The target is an Imm8 family immunity protein from Achromobacter.

Target sequence: MKVLALKYLGFGNESLNSFAPDHPKNFCLWLDLSIGFLDEDDGDFFQVGICTPTWLAHQVSIRQVVVPRNLLIVEEFCFDVIKKKIEEIIMQSARDSGAESMAALSRYFSWEFDI

Starting antibody Fv, numbered sequentially along each chain: VH: QVQLQESGPGLVKPSETLSLTCTVSGGSIDEYETEWGWIRQPPGKGLEWIGSIFSTGQKFYNPSLKSRVTISVDTSKNQFSLKMNSMTAADTAVYYCARLITWLDLRFLLFLNEVDHYWGQGTLVTVSS VL: QSALTQPPSVSGAPGQRVAISCTGSSALIGRRRWTHWYQQLPRTAPKLLIYGNDLRPSGVPDRFSGSQSGTSASLVITGLQPEDEADYFCQSYEVRSRYYVFGTGTKVTVL

Folding the sequences together gives this model.
């Protein structure tokens, strides 16, 4: 079984280490991921939304129905918690083939080649 | 109904810093995941996106301008701002603030036939001695 | 840097159909990529005309329509009217770099 690795985690041109939302319990951030095999330099591009229940409830109150895709829901912004969970998902998504691994990742993260 | 209004100097000297503010009225800048942007248009030419900021503080910049641009938001004043350093004559343009249609609006909220989109009237900024 | 290319100008007589193309890379136009169209009358701010490839905001006449095929988007104006004489810009979003790209612009002239 090949080893998947997180090659990059950030958002836009900003380092995630230096950024925190103004309202750590009421936000939605879309993170950029590069995920690929440990023995390769390249990875595929993915995105995932990190949001809080308060933010999501507000969206529902405005729009009546929200069809959420590729969201991780957290009570509060914490970089280490978010990164750890992303890495756990990546590790659990490893399969025997590259195609199967990317399909497994696509259950959680928006993959740039999503079918 | 949401309205955007640019404010700032119409004349900037070469090498100095442009500072513009966009005031949002009739709605709140920070209640949703929304993207607020600056776009410019040199006289007789096309539109160029300068950069954007989300109400959460996330920032995105045109790579060709990134080294001299800063965008910020002040939610207490319902405003967002543009600073652009080292102005030259090539930076003479009409500057617009706008609420942008985001990729997320279409992808995340697929059933909307309404999309929030607003542009200010624009303000001419001339760079001249 | 990615670019969106449009013809510099198109023209038509009143009542005719004109089409404006917008071409770019698959990073800008294609599956799960959305193109928007703006109309800009002289000395005014751009006005949203089409969003999400083919959706019209309230108040835009149905003689304006948009479509996408391959790495090309198209704006079609049927029943061309004198007030349609304006500049038209397509706009896309580069997902990996998270930035907005406007097309080169097309001047529509009504003969």
């Amino acid at each position: 079984m090949k080893v998947l690795a997180l090659k990059y985690l950030g958002f836009g041109n900003e380092s995630l280490n230096s950024f925190a939302p103004d309202h750590p319990k009421n936000f939605c951030l879309w993170l950029d991921l590069s995920i690929g095999f440990l023995d390769e330099d390249d990875g595929d591009f993915f995105q995932v939304g990190i949001c809080t229940p308060t933010w999501l409830a507000h969206q529902v109150s405005i729009r009546q129905v929200v069809v959420p895709r590729n969201l991780l829901i957290v009570e509060e912004f914490c970089f280490d918690v978010i990164k750890k969970k992303i890495e756990e998902i990546i590790m659990q998504s490893a399969r025997d083939s590259g195609a199967e691994s990317m399909a497994a990742l696509s259950r959680y993260f928006s993959w740039e080649f999503d079918i | 109904q949401v309205q955007l209004q640019e404010s700032g100097p119409g004349l900037v000297k070469p090498s100095e810093t442009l500072s513009l503010t966009c005031t949002v009225s009739g709605g709140s800048i920070d209640e949703y995941e929304t993207e607020w942007g600056w776009i410019r248009q040199p006289p007789g030419k096309g539109l160029e996106w300068i950069g954007s900021i989300f109400s959460t503080g996330q920032k995105f910049y045109n790579p060709s301008l990134k080294s001299r641009v800063t965008i910020s938001v002040d939610t207490s004043k319902n405003q967002f701002s543009l600073k652009m350093n080292s102005m030259t004559a090539a930076d003479t343009a009409v500057y617009y603030c706008a609420r942008l249609i985001t990729w997320l609006d279409l992808r995340f909220l697929l059933f909307l036939n309404e999309v929030d989109h607003y542009w200010g009237q624009g303000t001419l900024v001339t760079v001249s001695s | 840097q990615s670019a969106l290319t449009q013809p510099p100008s198109v023209s038509g007589a009143p009542g005719q159909r004109v089409a404006i193309s917008c071409t770019g890379s698959s990073a800008l136009i294609g599956r799960r990529r959305w193109t928007h169209w703006y109309q800009q009358l002289p000395r005014t701010a751009p006005k949203l005309l089409i969003y999400g490839n083919d959706l019209r905001p309230s108040g835009v006449p149905d003689r304006f329509s948009g479509s996408q095929s391959g790495t090309s988007a198209s704006l079609v104006i049927t029943g061309l009217q004198p007030e349609d004489e304006a500049d038209y810009f397509c706009q896309s979003y580069e997902v990996r770099s998270r930035y907005y790209v406007f097309g080169t612009g097309t001047k529509v002239t009504v003969l």

All structures here are computed, and every effect on binding is judged from those models rather than measured.

## Trial 1: VH S55N, W103Y, F111Q and VL R32G

Combining VH S55N (CDR-H2), VH W103Y and F111Q (CDR-H3) and VL R32G (CDR-L1) is predicted to boost binding. The starting Fv has no reliable placement on the target, whereas this one docks with VH Y103 against target Q47 and VL G32 just brushing target E112 and I115. VH N55 and Q111 make no consistent contact. Trimming bulky side chains may let the loops settle, but no single mutation can take the credit. This becomes the template.

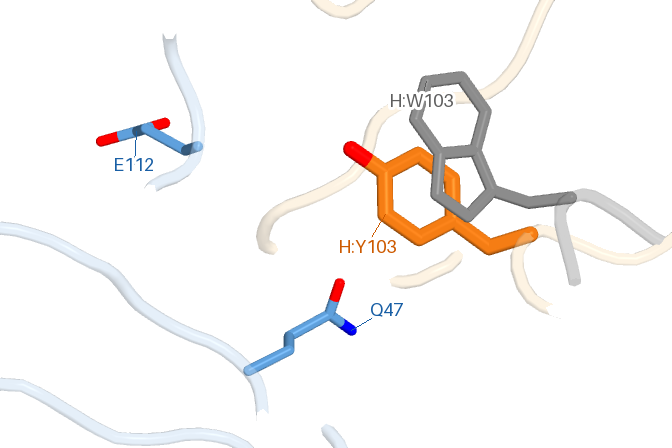
VH W103Y near target Q47 and E112, with the old side chain gray, the new one orange and target residues blue. The close-ups each come from a single predicted structure, whose polar contacts are dashed; the text goes by what most predictions agree on, which may be fewer bonds.

## Trial 2: VH E33R and R107I

VH E33R in CDR-H1, together with VH R107I in CDR-H3, is predicted to diminish binding sharply. In the template, VH E33 only skims the target around W30, while VH R107 hydrogen bonds to target S110. Isoleucine cannot make that side-chain bond, and E33R reverses a charge at the edge of the interface. Either could explain why the variant no longer docks convincingly.

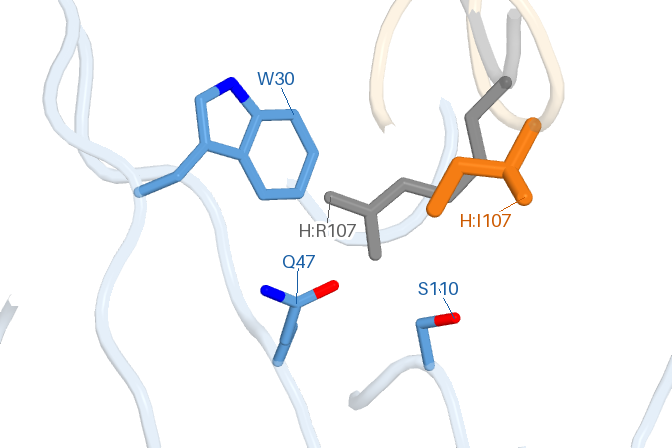
VH R107I with target W30, Q47 and S110.

## Trial 3: VH L104I and VL R31Y

With VH L104I in CDR-H3 and VL R31Y in CDR-L1, predicted binding diminishes, and the model cannot settle on a binding mode. In the template, VH L104 rests on target W30, and VL R31 both lies against target F113 and hydrogen bonds to its backbone. Isoleucine branches closer to the main chain than leucine, and tyrosine lacks arginine's flexible reach, so both contacts are plausibly disturbed.

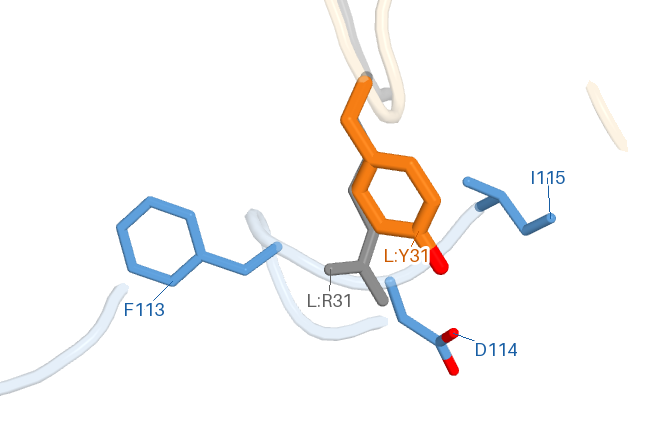
VL R31Y with target F113, D114 and I115.

## Trial 4: VL R31L and R96K

The pair VL R31L (CDR-L1) and R96K (CDR-L3) is predicted to diminish binding. Leucine has no side-chain donor for the backbone of target F113. VL R96 normally lies against target F45 and forms a salt bridge with target E112; lysine keeps the charge but gives up the flat guanidinium group that may suit both jobs. The variant's placement is uncertain, and the two effects cannot be separated.

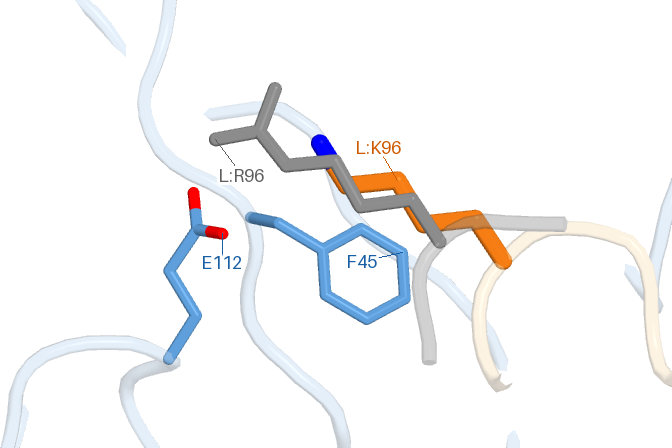
VL R96K with target F45 and E112.

## Trial 5: VH L104F, L112F and VL R31L, R33Y

Here VH L104F and L112F in CDR-H3 join VL R31L and R33Y in CDR-L1, and binding is predicted to diminish greatly. The template's VL R33 forms a salt bridge with target E112 and hydrogen bonds to its backbone, so replacing both arginines probably loosens the hold on the target's acidic tail. VH F104 also adds bulk where leucine fits against target W30, while VH L112 has no regular contact to lose. No dependable complex emerges.

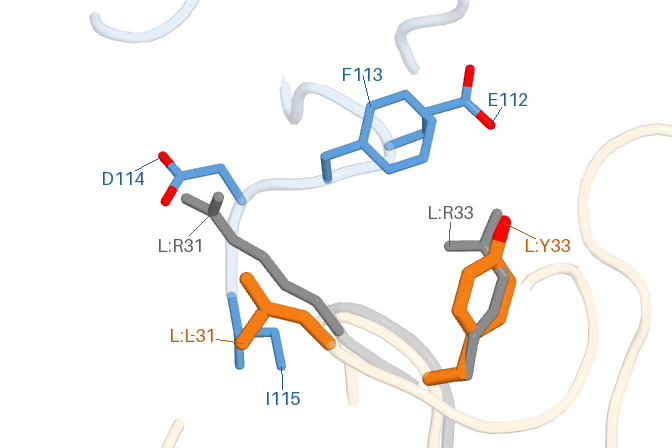
VL R31L and R33Y, laid onto the earlier design's pose, with target E112, F113, D114 and I115.

## Trial 6: VH D30M, R107F, L112T and VL G32F

A variant carrying VH D30M (CDR-H1), VH R107F and L112T (CDR-H3) and VL G32F (CDR-L1) is predicted to diminish binding steeply. VH D30 and L112 have no stable target contacts in the template, so suspicion falls on the phenylalanines. One removes the hydrogen bond from VH 107 to target S110, and the other puts a ring where glycine sits close to target E112 and I115. With no trustworthy docked model, this remains an inference.

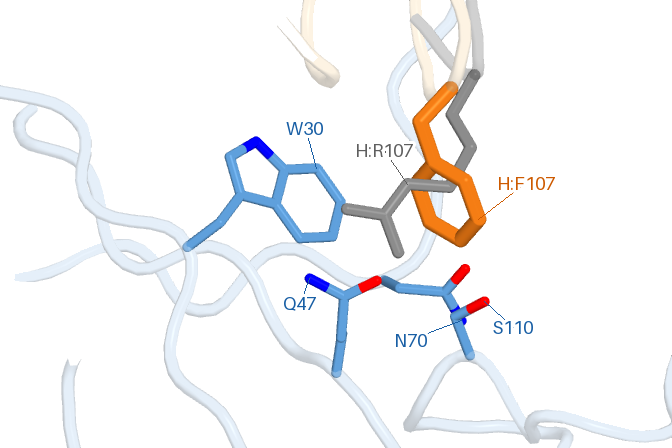
VH R107F with target W30, Q47, N70 and S110.

## Trial 7: VL R31Y

On its own, VL R31Y in CDR-L1 is predicted to diminish binding. The Fv again loses its defined placement, so this mutation could account for trial 3 without any help from VH L104I. An aromatic ring might seem a natural partner for target F113, but arginine offers both a surface to lean on and a donor for the backbone, and tyrosine apparently cannot reproduce that arrangement.

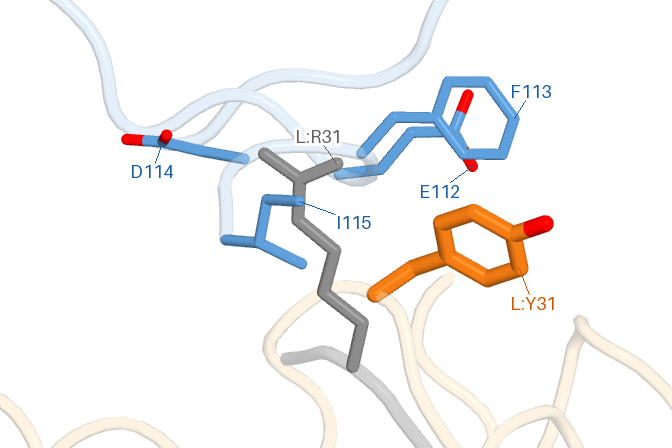
VL R31Y with target E112, F113, D114 and I115.

## Trial 8: VH L112V and VL R98Y

Pairing VH L112V in CDR-H3 with VL R98Y in CDR-L3 is predicted to diminish binding severely, leaving the docking unresolved. The template's VL R98 forms a salt bridge with target D32 and hydrogen bonds to the backbone of target W30, both on one strand. Losing that charged anchor is the likelier cause. Still, every variant that alters VH L112 has fared badly, so a role in shaping the loop cannot be excluded.

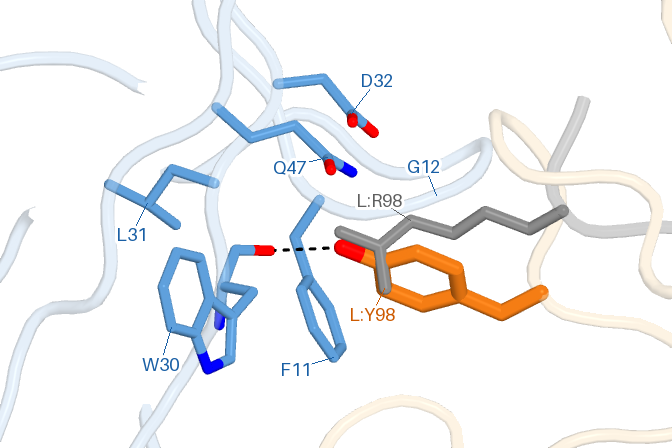
VL R98Y with target F11, G12, W30, L31, D32 and Q47.

## Trial 9: VH R107K

The single CDR-H3 mutation VH R107K is predicted to boost binding. Lysine keeps the hydrogen bond to target S110 and adds one to the backbone of target W111, while VL R98 gains contact with target G12. The compact amine seems to fit this loop better than a guanidinium, and it supplies the donor that isoleucine and phenylalanine lack. The template now includes VH K107.

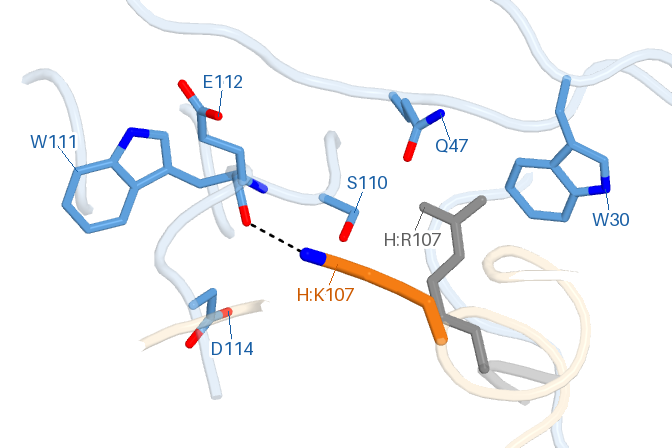
VH R107K with target W30, Q47, S110, W111, E112 and D114.

## Trial 10: VL G32L

VL G32L, in CDR-L1, is predicted to diminish binding. Like glycine, leucine only grazes the target's tail, but its neighbor VL R31 loses both its hydrogen bond and its packing with target F113, shifting to target I115. New contacts elsewhere, including a hydrogen bond from VH Q58 to target E14, do not compensate. Glycine probably provides the room or backbone shape that positions VL R31.

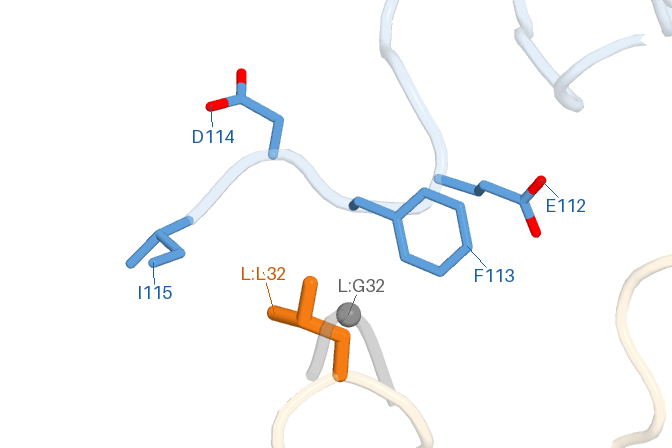
VL G32L with target E112, F113, D114 and I115.

## Trial 11: VH D30E and VL S97L

Together, VH D30E in CDR-H1 and VL S97L in CDR-L3 are predicted to boost binding. The longer glutamate just reaches target H23, where aspartate had no lasting contact, and VL 97 trades a light touch on target N13 for one on G12. VL V95 actually loses its packing against target F45. These contacts do not explain the gain, but both mutations enter the template.

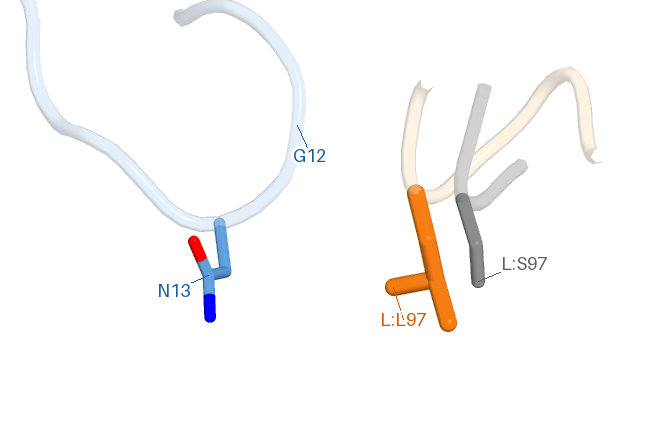
VL S97L with target G12 and N13.

## Trial 12: VH T56A and VL V95L

Introducing VH T56A (CDR-H2) and VL V95L (CDR-L3) leaves predicted binding essentially unchanged. VL L95 reaches target F45 and E112, where valine only brushed target Q47. However, VH A56 no longer makes threonine's main-chain hydrogen bond with target D22, and VL W34 comes away from target I115. Gains and losses may cancel, and neither mutation is kept.

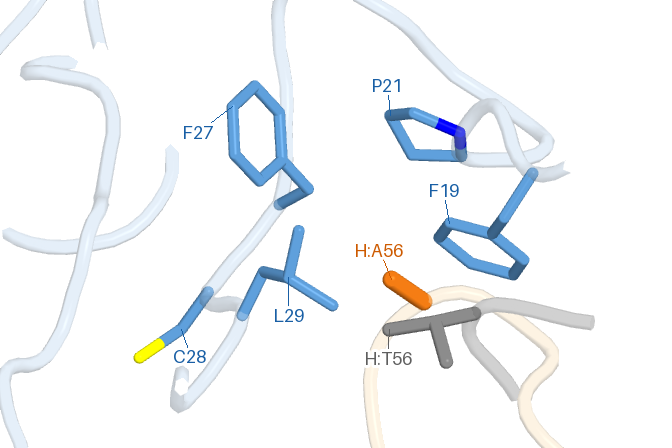
VH T56A with target F19, P21, F27, C28 and L29.

## Trial 13: VH F60L

In CDR-H2, VH F60L is predicted to boost binding. Leucine sits against target F11 just as phenylalanine does, but now VH F54 also reaches that ring, and VL V95 regains target F45. The smaller hydrophobic side chain likely lets its neighbors close in around target F11. This variant becomes the template.

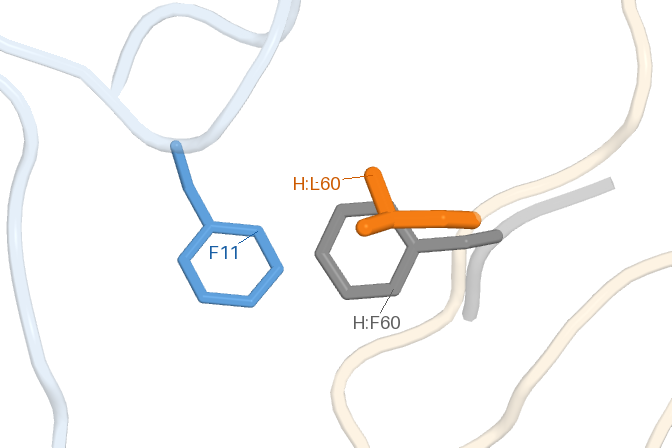
VH F60L with target F11.

## Trial 14: VH F108D

VH F108D in CDR-H3 has no clear effect on predicted binding. Phenylalanine lies against target W30 and R69, whereas aspartate merely grazes R69 and forms no salt bridge with it. Meanwhile VH K107 gains a hydrogen bond to the backbone of target D114, which may offset the lost packing. The ring appears dispensable, though the template retains it.

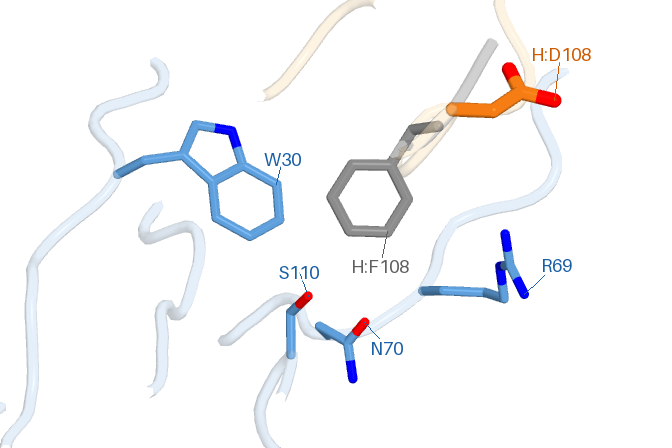
VH F108D with target W30, R69, N70 and S110.

## Trial 15: VH E33P

With VH E33P in CDR-H1, binding is predicted to stay about level. In the current template, VH E33 rests against target W30 and hydrogen bonds to it; proline gives that up for a marginal contact with target R63. The glutamate's interaction therefore seems worth little, perhaps because partly burying a charge has its own cost. The template is unchanged.

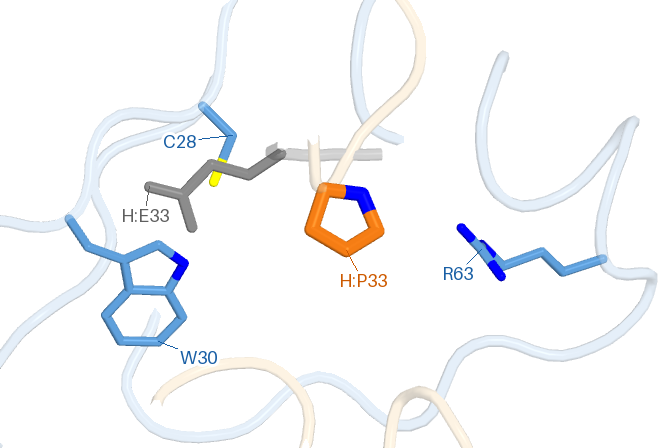
VH E33P with target C28, W30 and R63.

## Trial 16: VH E33Q and VL V95I

VH E33Q (CDR-H1) plus VL V95I (CDR-L3) is predicted to boost binding. Glutamine drops the hydrogen bond to target W30 and only skims the target, while isoleucine keeps valine's contact with target F45 using a larger hydrophobic side chain. Elsewhere, VH T56 meets target L29, and VH K107 and VL R96 hydrogen bond to the backbones of target D114 and G43, respectively, although VH Y103 eases away from target Q47. The benefit may come from this overall reseating, and both mutations join the template.

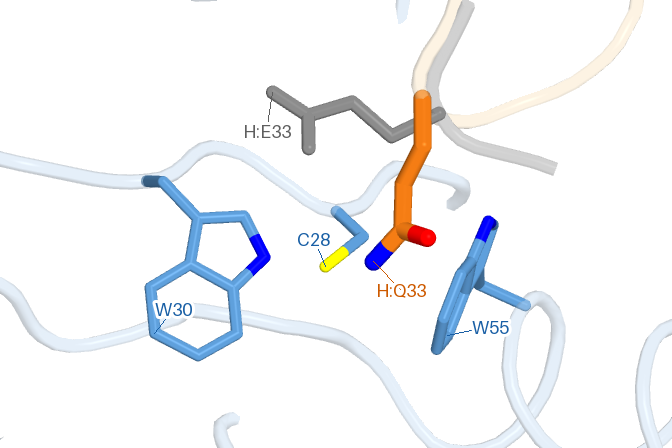
VH E33Q with target C28, W30 and W55.

## Trial 17: VH Y103F

Removing a hydroxyl from CDR-H3 with VH Y103F is predicted to diminish binding. Phenylalanine sits more closely against target Q47 than tyrosine does, yet VH T56 loses target L29 and VL R96 loses its hydrogen bond to target G43. Tyrosine shows no hydrogen bond of its own to the target, so its hydroxyl may help indirectly, by suiting the polar surroundings or steadying the loop.

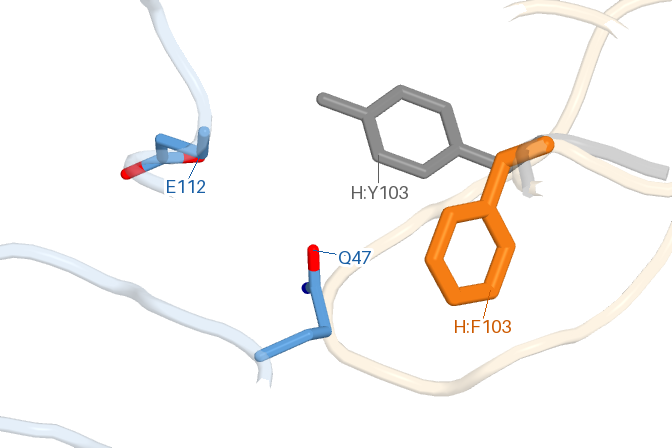
VH Y103F with target Q47 and E112.

## What the predictions favor

The best design overall comes from trial 16. It carries VH D30E, E33Q, S55N, F60L, W103Y, R107K and F111Q, plus VL R32G, V95I and S97L. Its interface is modelled with confidence, and its predicted binding is far better than that of the starting Fv.

Final sequence: VH: QVQLQESGPGLVKPSETLSLTCTVSGGSIEEYQTEWGWIRQPPGKGLEWIGSIFNTGQKLYNPSLKSRVTISVDTSKNQFSLKMNSMTAADTAVYYCARLITYLDLKFLLQLNEVDHYWGQGTLVTVSS VL: QSALTQPPSVSGAPGQRVAISCTGSSALIGRGRWTHWYQQLPRTAPKLLIYGNDLRPSGVPDRFSGSQSGTSASLVITGLQPEDEADYFCQSYEIRLRYYVFGTGTKVTVL

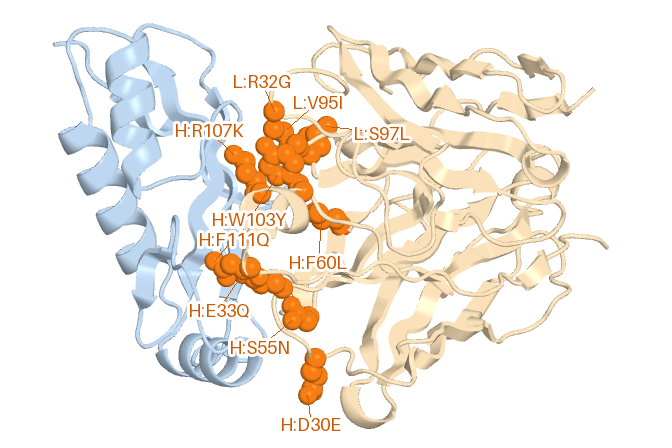
The whole final complex, with the target pale blue, the binder pale orange and side chains that differ from the start as orange spheres.

The predictions favor positively charged hydrogen-bond donors facing the target's acidic residues and exposed backbone. VL R31 holds target F113, VL R33 and R96 pair with target E112, and VL R98 pairs with target D32. At VH 107, lysine is preferred to arginine for the loop beginning at target S110. VH K66, in the framework, adds a salt bridge to target E14, though its importance is untested.

The target's aromatic residues call for well-fitted hydrophobic partners: VH L60 and F54 at target F11, VH L104 at target W30, and VL I95 at target F45. Around these, VH T56 and Q58 bond to the backbone of target D22 and A20, VH Q111 engages target R63 and V67, and VL W34 covers target I115. The models also prefer glycine at VL 32 and tyrosine over phenylalanine at VH 103, while VH 33 and 108 tolerate some change.

The predictions argue against replacing the basic anchors with aromatic or aliphatic residues, adding bulk at VL 32, or accepting a closer local contact that pulls other parts of the interface away.